# Nanobody design review: ribosomal protein bS6

The target was small ribosomal subunit protein bS6 from Candidatus Roizmanbacteria.

Target sequence: MTQTNLDAYEIVFITKDKDSKALETMTDLISEFGGKIEKKDSWGVKKFYFPIKKEIQGAYFNCFFSLQKSNLKALTKKLDYSENLLRFLLLKVNK

Starting nanobody, numbered sequentially along the chain: QVQLQESGGGLVQAGGSLRLSCTASGRTFSFYEMGWFRQAPGKEREFVATVDRSGRSTDYADSVKGRFTISRDNAKNTVYLQMNSLKPEDTAVYYCAAFDIFSPNPSDGNVYWGQGTQVTVSS

This is the structural model for those sequences.
């Protein structure tokens, strides 16, 4: 039994549809910062209503994970510098 | 969930300028990516411009690049479209749109549309 106080998070992220390692890359990154993957899903490729970085469609993914709050800023900073992401949204899950 | 109201449309001569505004009420404006679309009579609604949640990243249809500028002011819950060097082919109803592109069900209920504002460009 762990005594670690981890907060729960969800990330929804969108990549170019030809990036076959996008989900693995994200889960590896989360683990690098001490996160634990709780659930991961691929939502498939979806057409956009408008271009995003000149792409007309992208691959959608969802991850639920736990992470110490103190590591969240470092993870977010790494994601902000990623050229492989079209968009991402990281939210704390309450209860 | 979000209600959008466009304004600023009207009649203008070719080469002229107009500035459209779209004000949001309801859910938090800064959550949405915002855009402008237009529909000319007998044609399908087409993309014009979008701006991300922060206001820093924009995209434009090729037909309007260099002439139109999208921007947003999150403190005023407003998105703008500055339209310069207008041409008769820009004549259309212009619609504001709000997109929740991160919805768990992205195909359902993730787009909200305004009622539209008429822009007519005469030669």
């Amino acid at each position: 039994m762990t005594q670690t106080n981890l907060d729960a998070y969800e990330i929804v992220f969108i990549t170019k549809d030809k990036d076959s390692k996008a989900l693995e890359t994200m889960t590896d990154l989360i683990s690098e910062f001490g996160g634990k993957i709780e659930k991961k899903d691929s939502w498939g490729v979806k057409k956009f209503y408008f271009p995003i970085k000149k792409e007309i469609q992208g691959a959608y993914f969802n991850c639920f994970f736990s992470l110490q709050k103190s590591n969240l800023k470092a993870l977010t900073k790494k994601l902000d510098y990623s050229e492989n992401l079209l968009r991402f949204l990281l939210l704390k899950v309450n209860k | 969930q979000v209600q959008l109201q466009e304004s600023g449309g009207g009649l203008v001569q070719a080469g002229g300028s107009l500035r459209l505004s779209c004000t949001a009420s309801g859910r938090t404006f800064s959550f949405y990516e915002m855009g402008w679309f237009r529909q000319a009579p007998g044609k399908e609604r087409e993309f014009v411009a979008t701006v991300d949640r922060s206001g820093r990243s924009t995209d434009y249809a090729d037909s309007v690049k260099g002439r139109f500028t999208i921007s947003r002011d999150n403190a005023k819950n407003t998105v703008y479209l500055q339209m310069n060097s207008l041409k008769p082919e820009d004549t259309a109803v212009y619609y504001c749109a709000a997109f929740d592109i991160f919805s768990p069900n992205p195909s359902d209920g993730n787009v909200y549309w305004g009622q539209g504002t008429q822009v007519t460009v005469s030669s």

All structures and binding effects here were model predictions, and experiments might show otherwise.

## Step 1: T50F and S103M

The binder's T50, in CDR2, rested against target F50, while S103, in CDR3, grazed target W43. Relative to the starting design, T50F with S103M was predicted to strongly disfavor complex formation, and both were dropped. The variant had no reliable pose. A phenylalanine may have crowded the target's F50 ring, but the changes were not tested separately.

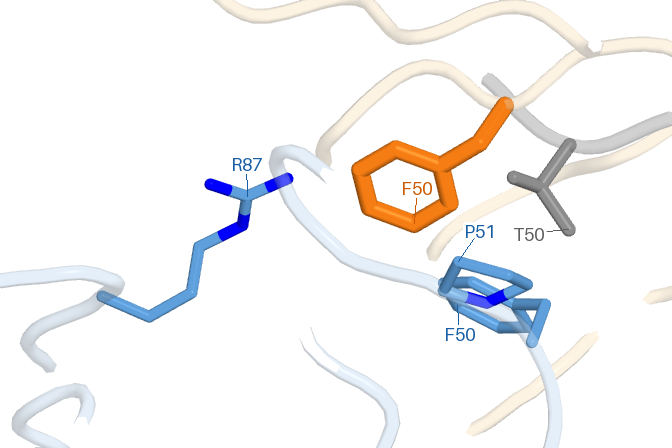
T50F near target F50, P51 and R87, with the old side chain gray, the new one orange and target residues blue. These views use one predicted model apiece and draw its polar contacts as dashes; a bond that most other predictions lack is treated as absent in the text.

## Step 2: S103Y

S103Y on its own replaced the serine at the edge of target W43. The variant outperformed the starting design in the predictions and became the parent, the design on which further changes were made. Y103 packed against target V12 and W43 and hydrogen-bonded to E10, while neighboring P104 gained contact with target K46 and Y60. Tyrosine probably suited this strand surface because its ring covered nonpolar side chains while its hydroxyl could reach a carboxylate.

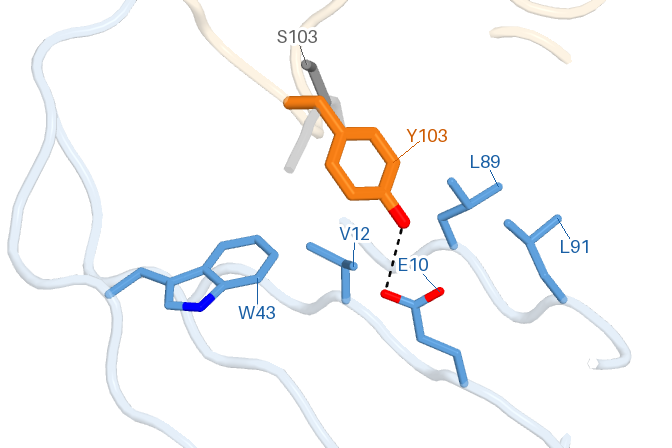
S103Y with target E10, V12, W43, L89 and L91.

## Step 3: T50S, F102L and V111P

Binder T50 touched target F50. In CDR3, F102 lay across target V12, I14, R87, F88 and L89, and V111 met Y49. The combination was classed as affinity-reducing in the model and was not kept. S50 and P111 retained their partners, but L102 reached only target L89 and L91, and binder I101 lost its packing and its backbone hydrogen bond to target Y60. Leucine plausibly covered too little of the patch, although its effect was not isolated.

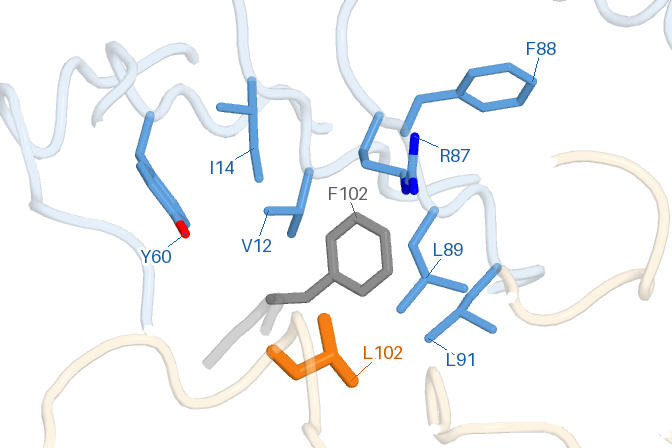
F102L with target V12, I14, R87, F88, L89 and L91.

## Step 4: R53A and D59F

In CDR2, R53 brushed target L89 and D59 hydrogen-bonded to the backbone of target K53. What these changes did was reduce predicted binding, so the parent stood. A53 had no stable partner, and F59 traded the hydrogen bond for packing on target P51. Binder I101 also left target F50 and R87 for I52. The new nonpolar contacts apparently did not repay those losses.

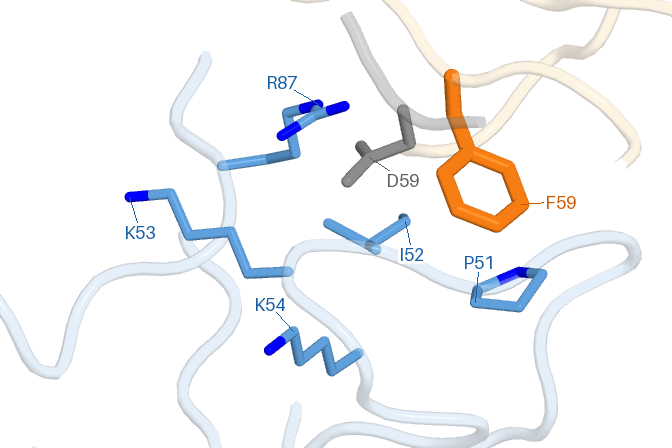
D59F beside target P51, I52, K53 and R87.

## Step 5: F31L, I101L and F102N

F31, in CDR1, skimmed target L89. I101 packed on target F50 and R87, with a backbone hydrogen bond to Y60, and F102 covered the strand patch around target V12 and L89. Compared with the parent, the trio seemed to disfavor the modelled complex heavily and was discarded. No dependable pose emerged. A small polar asparagine on that largely hydrophobic patch was the likeliest cause, though this remained an inference.

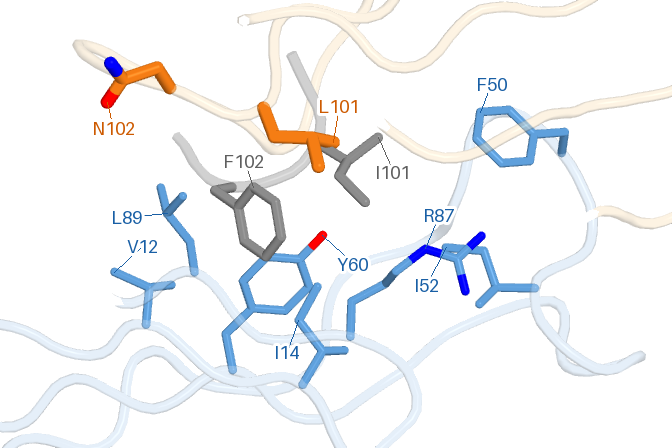
F102N and I101L, laid onto the parent's pose, near target V12, I14, F50, R87 and L89.

## Step 6: D52E, R53D and F99L

Binder D52 and R53 made glancing contact with target R87 and L89, respectively, while F99, in CDR3, packed against target Y49 and F50. The variant fell far short of the parent in the predictions and was set aside. D53 formed a salt bridge with target R87, but E52 had no steady partner and L99 lost target Y49. Binder Y103 also lost target E10 and V12. The added charge pair probably could not offset a less well seated CDR3.

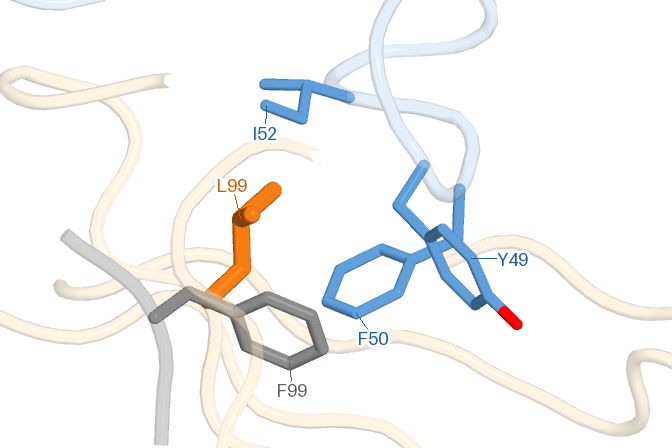
F99L with target Y49, F50 and I52.

## Step 7: T50Y, S57W and D59Y

In CDR2, T50 sat against target F50, S57 grazed R87, and D59 bonded to the K53 backbone. The model classed these aromatic replacements as strongly affinity-reducing, and none was retained. Y50 still met target F50, W57 only brushed R87, and Y59 engaged nothing consistently. Binder E33, F47 and I101 lost packing on target R87, P51 and F50, respectively. The added bulk seemed to disturb existing contacts while offering little in return.

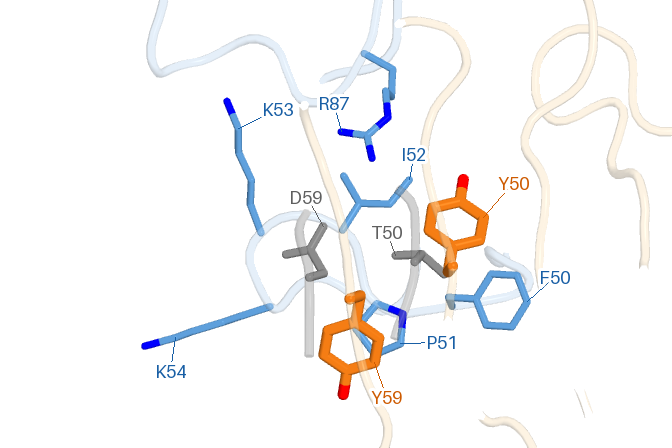
D59Y and T50Y near target F50, P51, K53 and R87.

## Step 8: S54N, F99Y and I101L

Binder S54 had no lasting target contact. F99 lay against target Y49 and F50, and I101 against F50 and R87. Together the changes boosted predicted binding, and all passed into the new parent.

Y99 kept its partners, added target F48 and hydrogen-bonded to the Y49 backbone. L101 packed on target I14, F48, I52 and R87, preserving the backbone bond to Y60, while N54 stayed unengaged. Framework F37 also gained target Y49 and F50. The extra hydroxyl and differently branched side chain probably fitted this aromatic loop better, but neither could be credited alone.

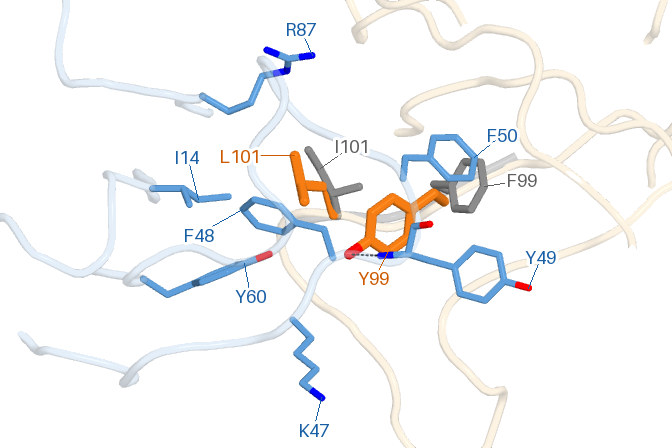
I101L and F99Y with target I14, F48, Y49, F50, Y60 and R87.

## Step 9: R53P and V111M

Binder R53 lightly touched target F88 and L89, and V111 packed on Y49. Relative to the parent, the pair was predicted to favor complex formation, and both were carried forward. P53 settled against target L89, and M111 spanned Y49 and F50. Binder R56 gained contact with target D80. A compact proline may have suited the leucine surface, and flexible methionine the aromatic rings, though their shares were unresolved.

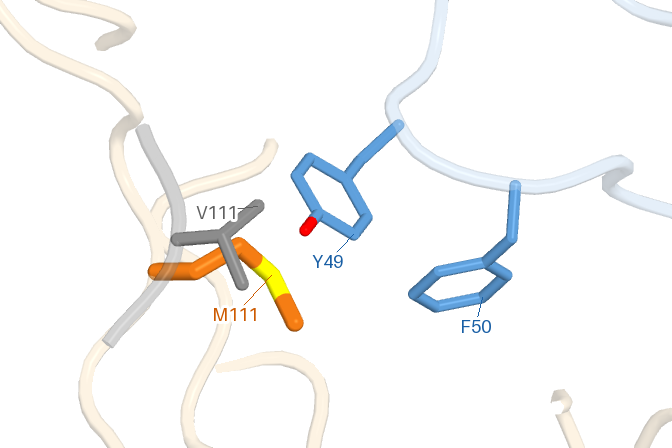
V111M with target Y49 and F50.

## Step 10: S30K, F102Y and Y103P

S30, in CDR1, grazed target L89. F102 covered its strand patch, and Y103 engaged target E10, V12 and W43. This variant greatly underperformed the parent in the model and was dropped. K30 and P103 made no stable contacts, and Y102 kept only target V12 and L89. The hydrogen bonds from binder Y99 and L101 also disappeared. Proline could supply neither an aromatic face nor a hydroxyl, and the accompanying changes may have further unsettled CDR3.

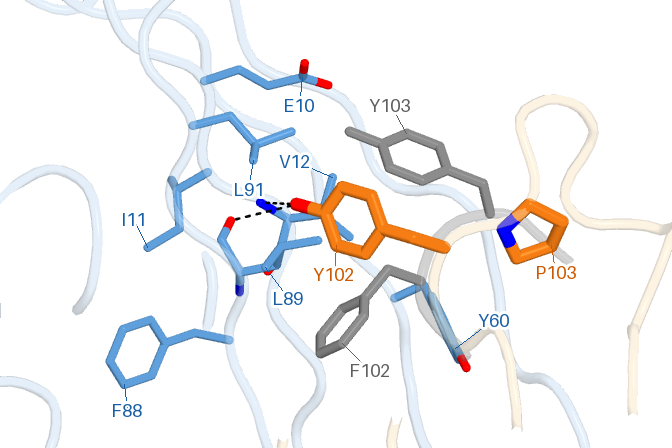
F102Y and Y103P near target E10, V12, F88 and L89.

## Step 11: Y99F and Y103H

Binder Y99 bonded to the target's Y49 backbone and packed on Y49 and F50, while Y103 bonded to E10 and packed on V12 and W43. The predicted classification was strongly affinity-reducing, leaving the parent in place. F99 retained only target F50, and H103 merely brushed Y60. Both hydrogen bonds were lost along with packing, suggesting that rings alone could not stand in for these tyrosines.

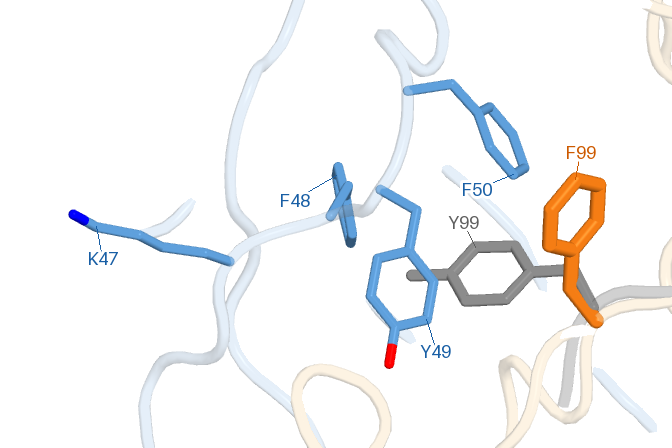
Y99F with target K47, F48, Y49 and F50.

## Step 12: S30A and T58S

Binder S30 and T58 had only marginal contact with target L89 and R87, respectively. The changes left predicted binding about where it was and were not adopted. A30 still grazed target L89, and S58 had no steady partner. These small side chains probably contributed little in either form.

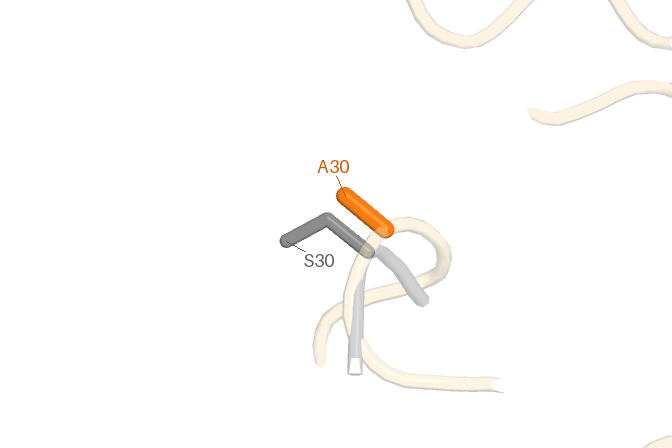
S30A, with no target residue close enough to be drawn.

## Step 13: D59S, F102H and Y103F

In this parent, D59 packed on target I52 and K53, bonded to the K53 backbone and formed a salt bridge with R87. F102 and Y103 held their strand contacts, including the bond to target E10. The changes were predicted to disfavor the complex sharply and were discarded. No trustworthy pose was obtained. Removing the carboxylate, making position 102 more polar and deleting the tyrosine hydroxyl could each have contributed.

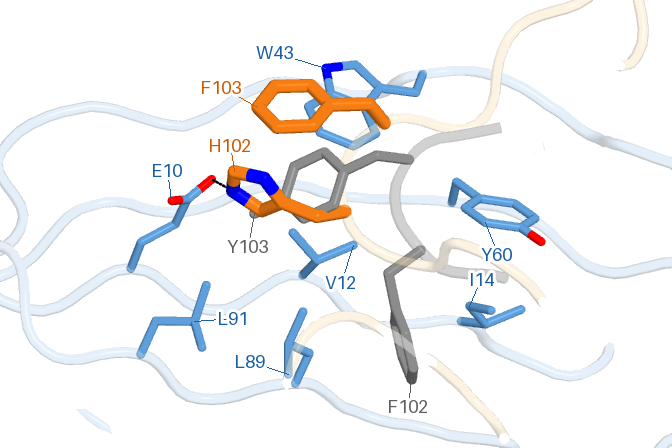
F102H and Y103F near target E10, V12, I14, W43 and L89.

## Step 14: D59E and Y99M

Binder D59 engaged target I52, K53 and R87, and Y99 held target Y49 and F50. The variant ranked far below the parent in the predictions and was not kept. E59 preserved the hydrogen bond and salt bridge, though not the packing on target K53. M99 kept only target F50, and framework W113 also lost Y49. Since the polar contacts at 59 survived, losing the tyrosine looked like the larger cost, without being isolated.

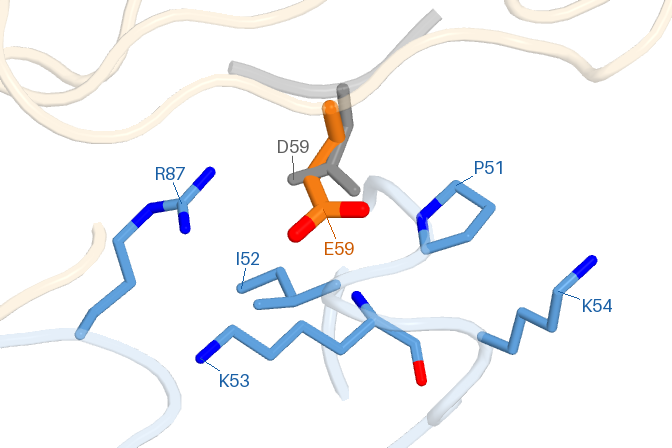
D59E with target I52, K53 and R87.

## Step 15: E33W

E33, in CDR1, packed against target R87 and formed a salt bridge with it. E33W was classed as strongly affinity-reducing in the model, so the glutamate stayed. W33 packed on target F50 and I52 instead, while binder D52 lost target R87 and P53 lost L89. This single change suggested that the position needed its charge pairing, had little room for bulk, or both.

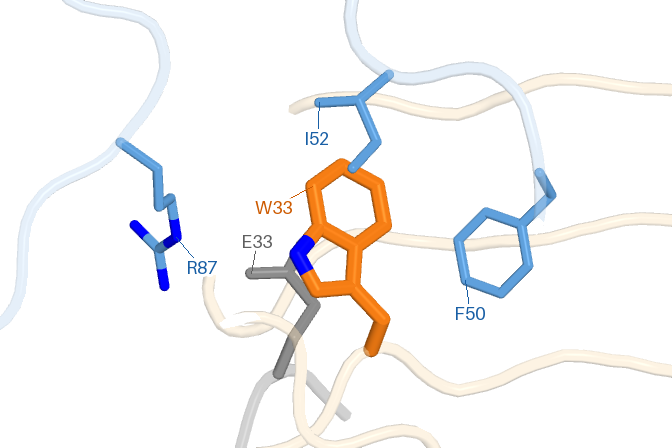
E33W with target F50, I52 and R87.

## Step 16: S57R and G109N

Binder S57 skimmed target R87, and G109, in CDR3, skimmed Y49. The pair raised predicted binding and formed the new parent. R57 hydrogen-bonded to the backbone of target L79, S82 and L85 and packed on R87, while N109 packed on Y49. Arginine's long reach and hydrogen-bond donors probably suited the carbonyls where the target's helix gave way to a loop, despite the like charge of target K53 nearby. N109 may also have helped.

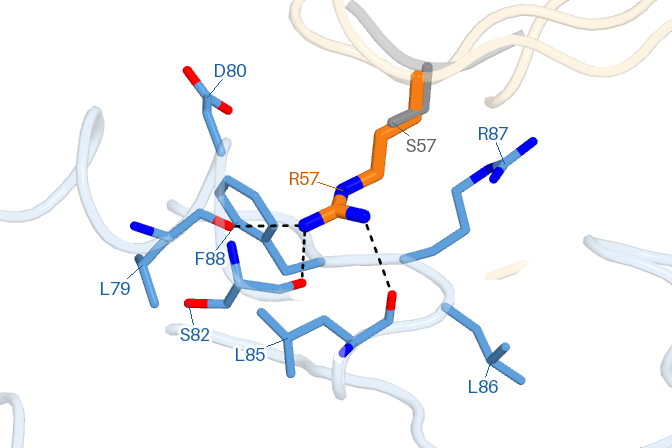
S57R with target L79, S82, L85 and R87.

## Step 17: R57S and Y103P

Binder R57 held those backbone bonds, and Y103 engaged target E10, V12 and W43. Relative to the parent, the changes were expected to disfavor complex formation severely, and both were dropped. The pose shifted, S57 only grazed target K53, and P103 had no stable contact. Binder F31, F37 and P53 lost packing too. Removing anchors in both CDR2 and CDR3 likely let the binder slip.

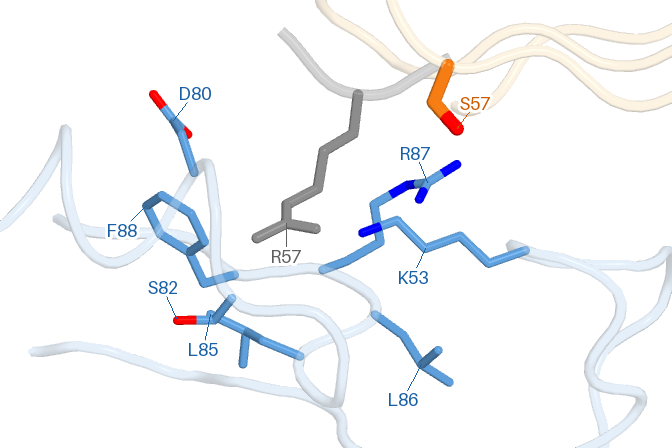
R57S near target K53, S82, L85 and R87.

## The final design

The best design came from step 16 and carried R53P, S54N, S57R, F99Y, I101L, S103Y, G109N and V111M. Its predicted binding was far better than that of the starting design, and its interface was modelled with confidence.

Final sequence: QVQLQESGGGLVQAGGSLRLSCTASGRTFSFYEMGWFRQAPGKEREFVATVDPNGRRTDYADSVKGRFTISRDNAKNTVYLQMNSLKPEDTAVYYCAAYDLFYPNPSDNNMYWGQGTQVTVSS

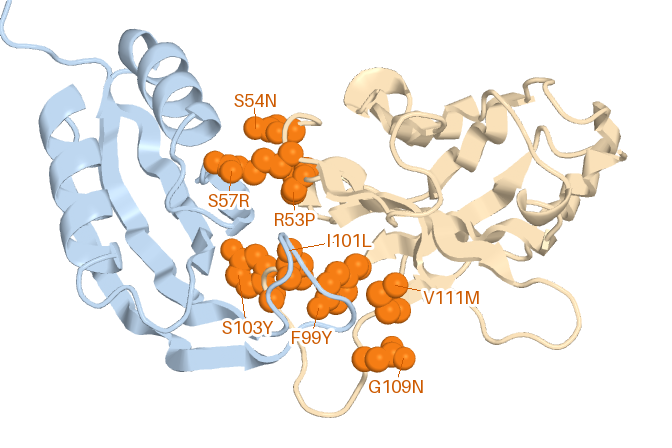
The final complex, with the target pale blue, the binder pale orange and the changed side chains as orange spheres.

## What the target wanted

On the target's strands, the predictions favored phenylalanine at binder position 102, covering V12, I14, R87, F88 and L89, and tyrosine at 103, reaching E10, V12 and W43. At the target's F48–I52 loop, they favored tyrosine at 99 for packing and a backbone bond, supported by leucine at 101, methionine at 111 and framework aromatics.

Around target R87, the favored arrangement paired acidic side chains at binder 33 and 59 with that arginine, while binder R57 reached the backbone of target L79, S82 and L85. Compact proline at binder 53 suited target L89.

The predictions disfavored large aromatics at binder 33, 50, 57 and 59, and every variant that replaced F102, Y99 or Y103. New contacts did not compensate when these anchors were lost. Only S103Y and E33W were tested alone, so the other preferences rested on combined changes and their modelled contacts.